Designing an antibody Fv against a muconolactone isomerase domain protein

The target is a muconolactone isomerase domain-containing protein from Actinomycetes, and the sequence used may be just one domain of it. The binder is an antibody Fv. All the structures and binding effects here are inferred by computation, and none is measured.

Target sequence: MPTFMVIATFDPETDLPQMKSVIAEEVAQVKVLQGEGRLTSLHISSARGTVFLGILAEDAAEAQATVQTLPMAKWWAIDVYPTDQPPA

Starting binder: VH: EVQLVESGAEVKKPGSSVKVSCMASGGTLNDYAVSWVRQAPGQGLEWMGGIYPSRGKTNYAQKFQGRVTITADASTSTVYMELSSLRSEDTAVYYCARLFLLITLGVISAALDVWGQGTTVTVSS VL: QSALTQPASLSGSPGQSITISCSGSSSYMGDYALVSWYQQHPGKAPKLIIYDVSKRPSGVSDRLSGSKSGTTASLTISGLQAEDEADYYCSSVPSLLRSVFGGGTKLTVL

Computed backbone of the complex, before any changes:
């Protein structure tokens, strides 16, 4: 199953108090996706307003749908990149 | 240590425009949201607008919509604020300020942590 | 008109504690509000002294503390000193590219 790199960028109009109010739900969903093996990495660049997510999925549409289950995704512009594993 | 250095004082006539620059020293503004805040003599702080330079996105206070334009030049790490159709009530000190932003799974924090020295703009006939 | 309401002036004696209030609508000062405080001495730029309601940046005295109850935030300065005489502004960040300020409080140390 391929890995996708998902790049999520915060909208400048992001409602920060509302986003703060869903942190517990975000953490819970992250744990669900990690437990299912679907979220393989998570990195946040606060200075750039950008989140990087490694997603195991069958195709790009599934990768995007997986990321959109996160409560904070409603404030994201989402770009999905297929990735290749380098040869061993 | 990052410092924000603004352009020098300006004296303008009513109806003209002013463009104030804000440049980082000892760092960069390219990765930070930047706000412009003004302060008329003896008055409080008034947020005018902001820019997210890496994305070129802007937002303006309604009071200034249509008169204020905020831009960025990534090659020089400089942010600009231009205010048009100047009136005597636009006489103020104009500050740029950098937004500290931290977003993690456990914390969301935002505040204006570094301020320029201020640019005095005087509008008189 | 300021989005946040502060008393226009307060005074206190050296060594005392003083509390500056800051109130607003729930959209600016509700639950999860991102509240900051700024100190401004005459002729100087504002300086961040409190963020996220109660946190102090490095180099800010522990005599300054922040709190919030309901839609009212408070800045408390204990052990008042002459250098605390300044204007104080509360602020809220409702979105990434929007900040709002209180009208400011002139603190006099007598």
């Amino acid at each position: 199953m391929p890995t996708f790199m998902v790049i999520a960028t915060f909208d400048p109009e992001t409602d920060l108090p509302q986003m703060k109010s869903v942190i517990a739900e975000e953490v819970a969903q992250v744990k669900v996706l990690q437990g299912e093996g679907r979220l393989t990495s998570l990195h946040i660049s606060s200075a750039r307003g950008t989140v990087f997510l490694g997603i195991l999925a069958e195709d790009a549409a599934e990768a995007q749908a997986t990321v959109q289950t996160l409560p904070m995704a409603k404030w994201w512009a989402i770009d999905v990149y297929p990735t290749d594993q380098p040869p061993a | 240590e990052v410092q924000l250095v603004e352009s020098g004082a300006e004296v303008k006539k009513p109806g003209s425009s002013v463009k104030v620059s804000c440049m980082a020293s000892g760092g960069t503004l390219n990765d930070y949201a930047v706000s412009w805040v003004r302060q008329a003599p003896g008055q409080g702080l008034e947020w005018m607008g902001g820019i997210y330079p890496s994305r070129g996105k802007t937002n303006y206070a309604q009071k200034f919509q249509g008169r204020v334009t905020i831009t960025a030049d990534a090659s020089t790490s400089t942010v600009y604020m231009e205010l048009s159709s100047l009136r005597s009530e636009d006489t103020a000190v104009y500050y740029c300020a950098r937004l500290f932003l931290l977003i993690t799974l456990g914390v969301i924090s935002a505040a204006l942590d570094v301020w320029g020295q201020g640019t005095t703009v005087t509008v008189s006939s | 008109q300021s989005a946040l309401t502060q008393p226009a002036s307060l005074s206190g004696s050296p060594g005392q504690s003083i509390t500056i209030s800051c109130s607003g609508s729930s959209s600016y000062m509700g639950d999860y509000a991102l509240v900051s405080w700024y100190q401004q001495h005459p002729g100087k730029a504002p300086k961040l002294i409190i963020y996220d309601v109660s946190k102090r940046p490095s180099g800010v005295s522990d005599r300054l503390s922040g709190s919030k109850s309901g839609t009212t935030a408070s800045l408390t300065i204990s052990g008042l000193q002459a250098e605390d005489e300044a204007d104080y502004y509360c602020s809220s960040v409702p979105s990434l590219l929007r900040s709002v300020f209180g009208g400011g409080t002139k603190l006099t140390v007598l």

The site has two parts. One runs from strand residue Phe10, through a loop containing Pro12 and Glu13, into a helical stretch bearing Leu16, Lys20 and Val30. The other runs from Ile44 through a short helix, Ser46 to Arg48. Target residues carry no prefix, while H: and L: mark the binder's heavy and light chains, each numbered sequentially rather than by an antibody scheme.

At the start, CDR-H3 lays hydrophobic side chains on Phe10, Met19, Ile23 and Val30. H:Asp31 and H:Tyr52 meet Arg48, and the light chain covers much of Pro12 to Ser21, with L:Asp52 pairing with Lys20. Each candidate is built on the best design so far, the template, and compared with it.

The first candidate combines H:Ser54Asp and H:Gly106Met, and by the model's reckoning it binds about as well as the template. In CDR-H2, the serine only grazes Arg48, whereas aspartate forms a salt bridge with it. That arginine already has H:Asp31 as a partner, so a second acid may add little. The methionine in CDR-H3 stays as marginal to Ile23 as the glycine.

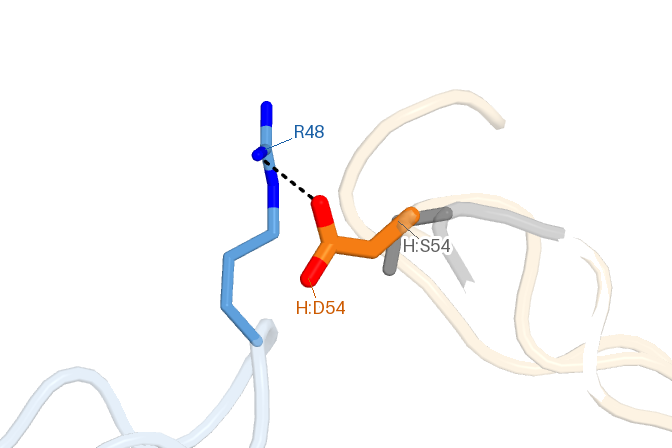
H:Ser54Asp beside Arg48, with the old side chain gray, the new one orange and target residues blue. Each close-up shows one of several predicted models, with close polar atoms joined by dashes; some don't hold up in repeat predictions, and the text doesn't count them.

H:Leu102Gln with H:Leu105Phe is expected to leave the complex essentially unchanged. H:102 skims Ser46 as either residue. At H:105, phenylalanine keeps leucine's contacts with Val30 and Leu42 and adds Glu26 and Ile44. This mostly hydrophobic patch has room for a ring, but the candidate gains nothing evident from filling it.

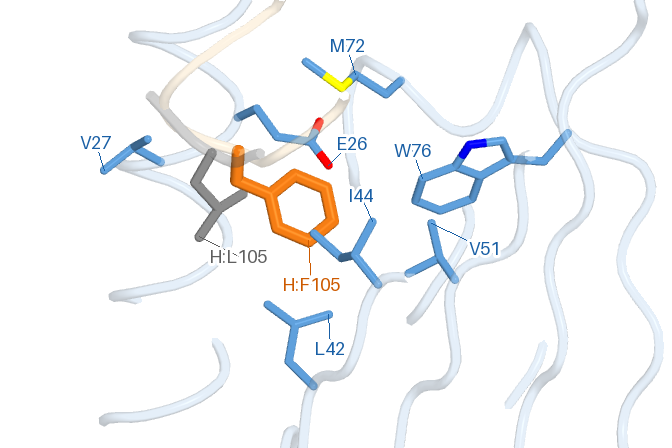
H:Leu105Phe with Glu26, Val27, Leu42 and Ile44 among the surrounding target residues.

For H:Arg55Glu with H:Leu102Trp, the computed verdict is an equivalent binder. The CDR-H2 arginine lies at the fringe of Thr9 and Thr50, while glutamate rests against Pro12. Even tryptophan hardly reaches Ser46 from H:102. The tolerated charge reversal suggests that this template does not depend on a positive charge at H:55.

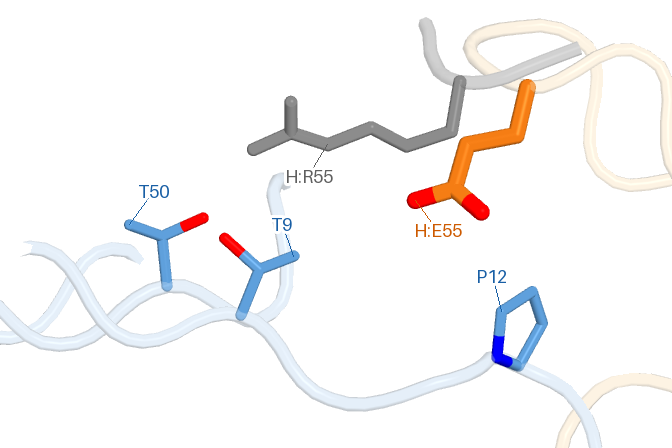
H:Arg55Glu near Thr9, Pro12 and Thr50.

L:Tyr32Phe plus L:Val93Ile is predicted to be affinity-neutral. In CDR-L1, phenylalanine covers Pro17, Lys20 and Ser21 just as tyrosine does, so the hydroxyl looks dispensable. The extra carbon at L:93 in CDR-L3 still leaves it only brushing Leu16 and Pro17.

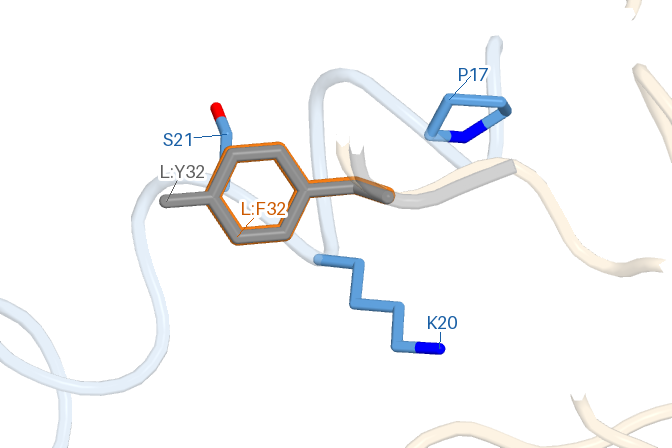
L:Tyr32Phe against Pro17, Lys20 and Ser21.

With H:Asp31Ser and H:Ile103Ser, the model sees about as good a binder as the template. In CDR-H1, the salt bridge to Arg48 becomes a hydrogen bond. Serine at H:103 gives up isoleucine's packing on Phe10 and Met19 but retains the backbone hydrogen bond to Ser46. Elsewhere H:Leu101 picks up Phe10 and H:Lys57 pairs with Asp11, which may offset the losses.

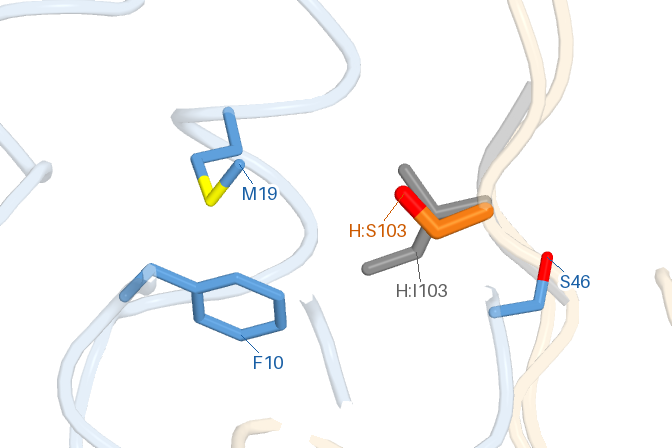
H:Ile103Ser with Phe10, Met19 and Ser46.

Making L:Tyr32His and L:Leu97Phe together should have little effect on the modelled complex. Histidine occupies the same Pro17, Lys20 and Ser21 surface as the larger rings. Phenylalanine at L:97 still leans on Pro12, although leucine's main-chain hydrogen bond to that residue is lost.

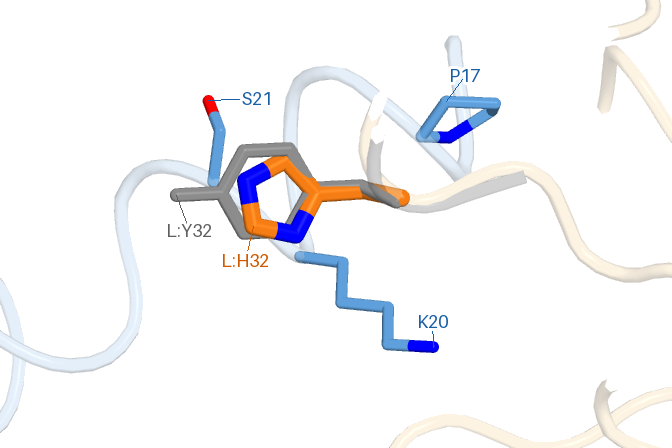
L:Tyr32His alongside Pro17, Lys20 and Ser21.

The L:Tyr32Val and L:Leu96Val pair yields a binder predicted to be equivalent. Valine keeps the contacts at L:32, so even a ring seems optional there. At L:96, the shorter side chain holds on to Pro12, exchanges Leu16 for Phe10 and loses a main-chain hydrogen bond to Thr14. One hydrophobic contact may be standing in for another.

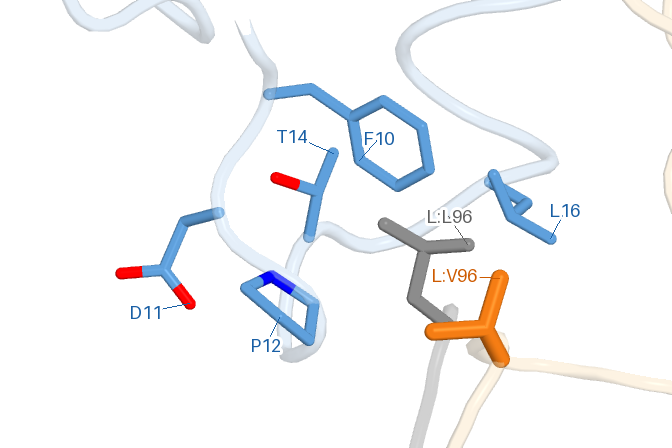
L:Leu96Val amid Phe10, Pro12, Thr14 and Leu16.

H:Leu102Ile with H:Leu105Ala comes out as affinity-neutral in the prediction. H:102 remains peripheral to Ser46. Alanine abandons Val30 and Leu42 and only just reaches Val27, while H:Arg55 gains contacts with Pro12 and the Arg48 backbone. Since both enlarging and trimming H:105 are tolerated, its patch probably contributes less than its appearance suggests.

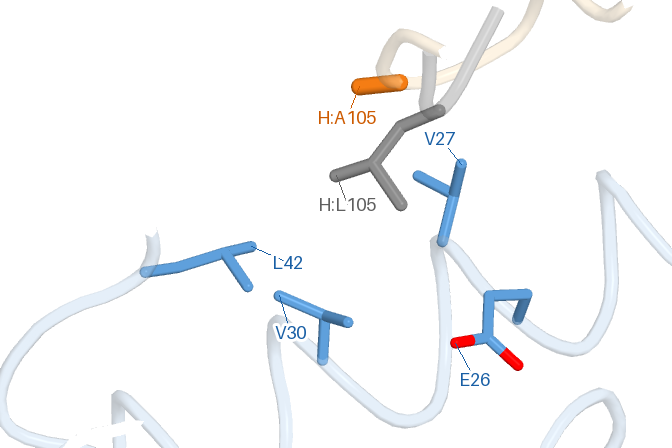
H:Leu105Ala facing Val27, Val30 and Leu42.

H:Tyr52Gln and H:Arg55Tyr give a variant that the model puts level with the template. Tyrosine at H:52 packs against Arg48 and hydrogen-bonds to the backbone from Ala47 to Gly49, whereas glutamine makes no lasting contact. The new H:55 tyrosine sits only loosely near that region. The contacts do not explain why the loss costs so little.

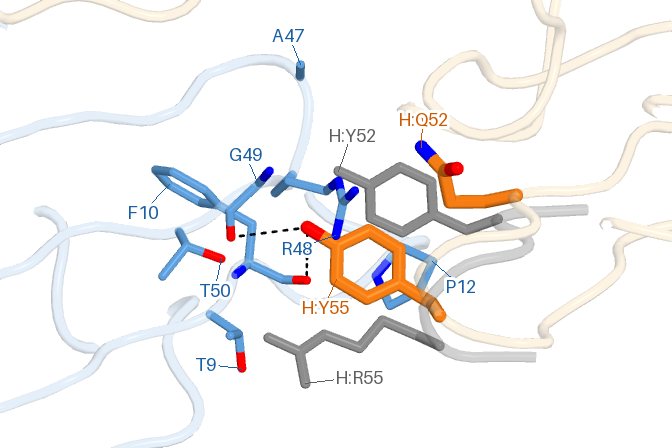
H:Arg55Tyr and H:Tyr52Gln near Thr9, Phe10, Ala47, Arg48 and Gly49.

H:Thr104Ser with H:Val107Ser is expected to strengthen the complex. Both CDR-H3 positions make only glancing contact before and after, with Ile44 and Ile23 respectively. Removing two beta-branched side chains may let the loop settle more comfortably. H:Leu101 gains Phe10, H:Arg55 gains Pro12 and H:Lys57 bridges to Asp11, while H:Ile103 loses Met19 and H:Leu105 loses Val30. The same gains occur in a neutral candidate, so they are an incomplete explanation. Both serines enter the template.

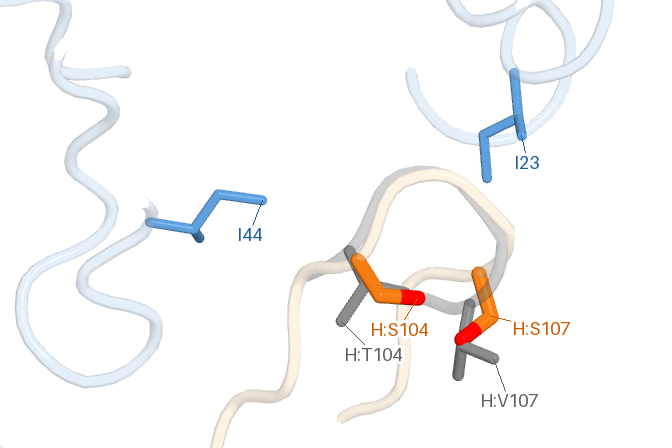
H:Thr104Ser and H:Val107Ser with Ile44 and Ile23.

On H:Ile103Leu with L:Pro94Leu, the computed verdict is an improved binder. In the updated template, H:Ile103 packs against Phe10, Ile44 and Gly49. Leucine keeps those contacts and the backbone bond to Ser46, and now packs against that serine too. Moving the branch outward may suit this hollow. L:94 keeps its main-chain bond to Leu16, H:Leu105 regains Val30, and H:Ile108 loses a backbone bond to Lys20. Neither leucine can be credited alone, and both are carried forward.

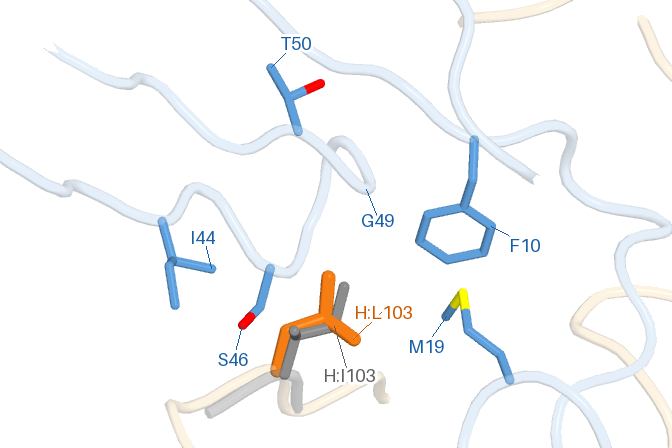
H:Ile103Leu among Phe10, Ile44, Ser46 and Gly49.

H:Ile108Tyr plus L:Val93Ile is predicted to be affinity-reducing. Tyrosine in CDR-H3 retains isoleucine's contacts with Met19, Lys20 and Ile23 and extends to Met72, while L:93 stays marginal. However, H:Arg55 leaves Pro12 and L:Leu34 leaves Pro17. The added bulk may disturb the wider fit in this combination, and the template is retained.

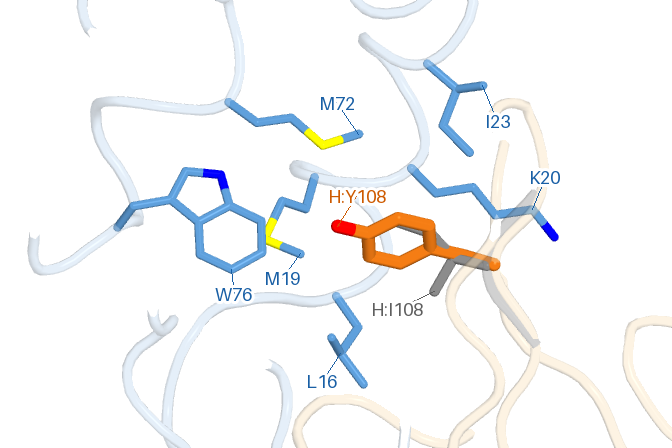
H:Ile108Tyr with Met19, Lys20, Ile23 and Met72.

L:Leu94Ala with L:Ser95Asn is, by the model's estimate, a match for the template. Alanine preserves the main-chain bond to Leu16, and asparagine rests on Glu13 as serine does. A large side chain therefore seems unnecessary at L:94, where the contact belongs to the backbone.

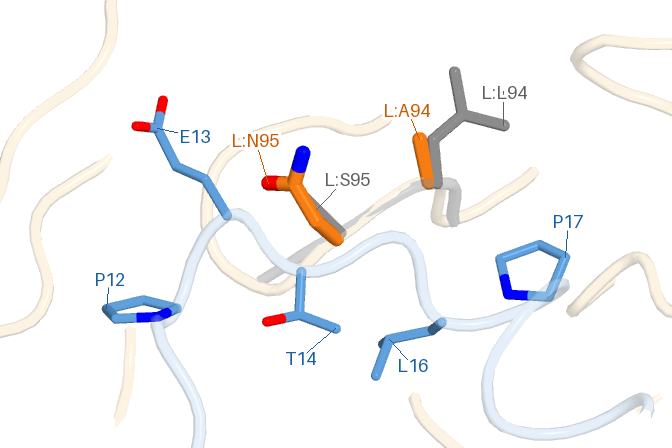
L:Leu94Ala and L:Ser95Asn beside Glu13, Leu16 and Pro17.

H:Leu101His and H:Gly106Phe are together expected to leave binding much as it is. Histidine trades leucine's packing on Phe10 for a hydrogen bond to the Ala47 backbone. Phenylalanine reaches Val27, Leu42 and Ile44, where glycine offers almost nothing. Meanwhile H:Tyr52 loses its Ala47 bond and H:Leu103 loses Ile44, so the newcomers may largely be taking over existing contacts.

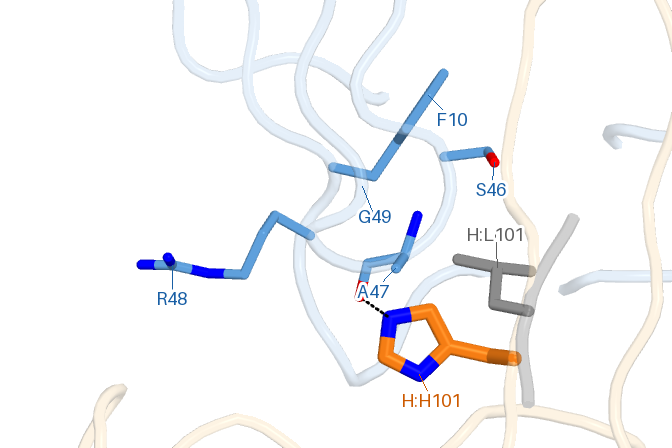
H:Leu101His near Phe10, Ser46 and Ala47.

For H:Asp31Asn with L:Ser95Pro, the predicted verdict is a severely impaired binder. Asparagine still touches Arg48 but forms no salt bridge, nor the hydrogen bond that serine makes here. Proline shifts the L:95 contact from Glu13 to Asp15, and its rigid ring may distort a loop that binds through its backbone. The H:Tyr52 bond to Ala47, the H:Lys57 bridge to Asp11 and H:Leu103 packing on Ile44 also disappear. Either substitution could be responsible, and neither is kept.

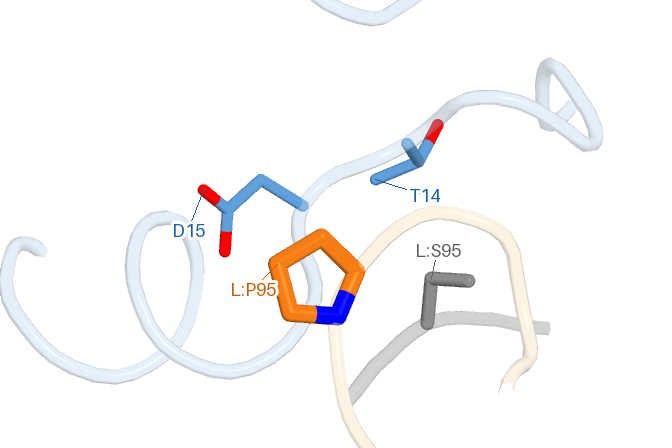
L:Ser95Pro near Thr14 and Asp15, with the old binder overlaid on the new pose.

H:Leu101Gln with H:Ile108Tyr is predicted to be affinity-enhancing. Glutamine leaves Phe10 to pack against Ser46 and hydrogen-bond to its backbone, a natural role for an amide. Tyrosine now covers Leu16, Met19 and Lys20, giving up Ile23, and its backbone bonds to Lys20. H:Leu103 loses Gly49 and L:Leu34 loses Pro17. The same tyrosine reaches toward Met72 in the weaker-predicted candidate with L:Val93Ile, so its value may depend on how its neighbours seat it. Both substitutions join the template.

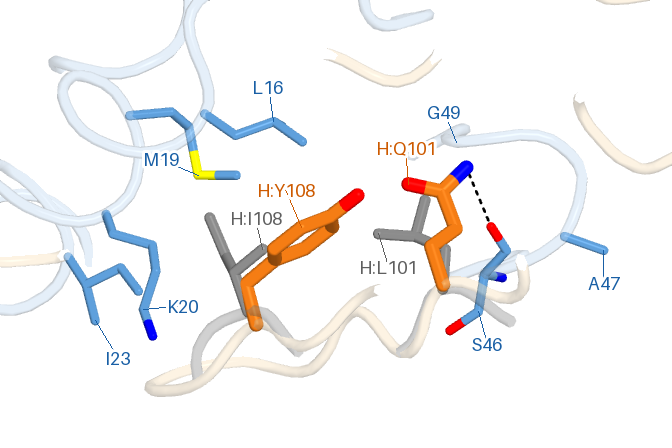
H:Ile108Tyr and H:Leu101Gln with Leu16, Met19, Lys20 and Ser46.

With H:Ser54Gly and H:Leu102Ile, the model finds a binder on a par with the template. Glycine drops serine's faint contact with Arg48, isoleucine stays at the edge of Ser46, and H:Leu103 recovers Gly49. Both substituted positions again appear peripheral, and the template stands.

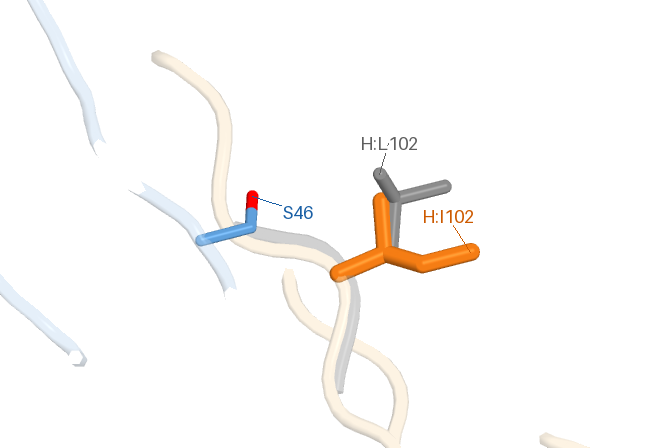
H:Leu102Ile next to Ser46.

The best design overall carries H:Leu101Gln, H:Ile103Leu, H:Thr104Ser, H:Val107Ser, H:Ile108Tyr and L:Pro94Leu. It is predicted to bind far better than the starting Fv, and its interface is modelled with confidence.

Final binder: VH: EVQLVESGAEVKKPGSSVKVSCMASGGTLNDYAVSWVRQAPGQGLEWMGGIYPSRGKTNYAQKFQGRVTITADASTSTVYMELSSLRSEDTAVYYCARLFQLLSLGSYSAALDVWGQGTTVTVSS VL: QSALTQPASLSGSPGQSITISCSGSSSYMGDYALVSWYQQHPGKAPKLIIYDVSKRPSGVSDRLSGSKSGTTASLTISGLQAEDEADYYCSSVLSLLRSVFGGGTKLTVL

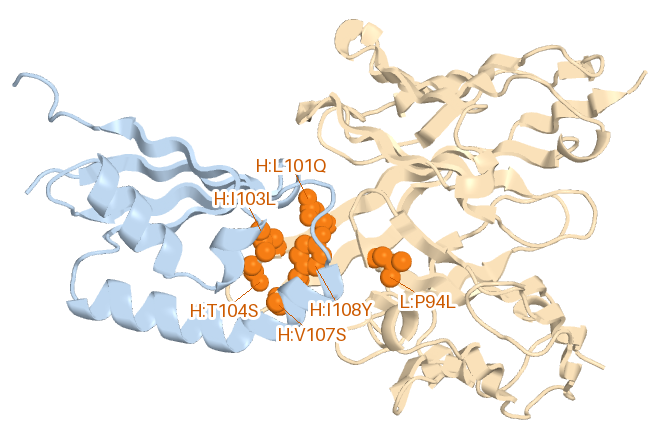
The final complex, with the target pale blue, the binder pale orange and side chains that differ from the start as orange spheres.

For this target, the predictions favor a CDR-H3 that combines packing with backbone hydrogen bonds. That means leucine at H:103 against Phe10, Ile44 and Ser46, and small serines at H:104 and H:107. It also means glutamine at H:101 bonding to Ser46, together with tyrosine at H:108 over Leu16, Met19 and Lys20. These preferences emerge in pairs, so they are best transferred in pairs.

Around that loop, the favored design keeps an acid opposite each of two basic residues, H:Asp31 for Arg48 and L:Asp52 for Lys20, though serine is tolerated at H:31 and L:52 is untested. CDR-H2 and CDR-L3 gather around Pro12, with main-chain bonds from L:94 to Leu16 and from L:96 to Pro12. Side-chain choice looks fairly free at H:54, H:102, H:105 and L:32, and extra bulk at H:105 or H:106 brings no predicted gain. The combinations to avoid are H:Asn31 with L:Pro95, above all, and H:Tyr108 with L:Ile93.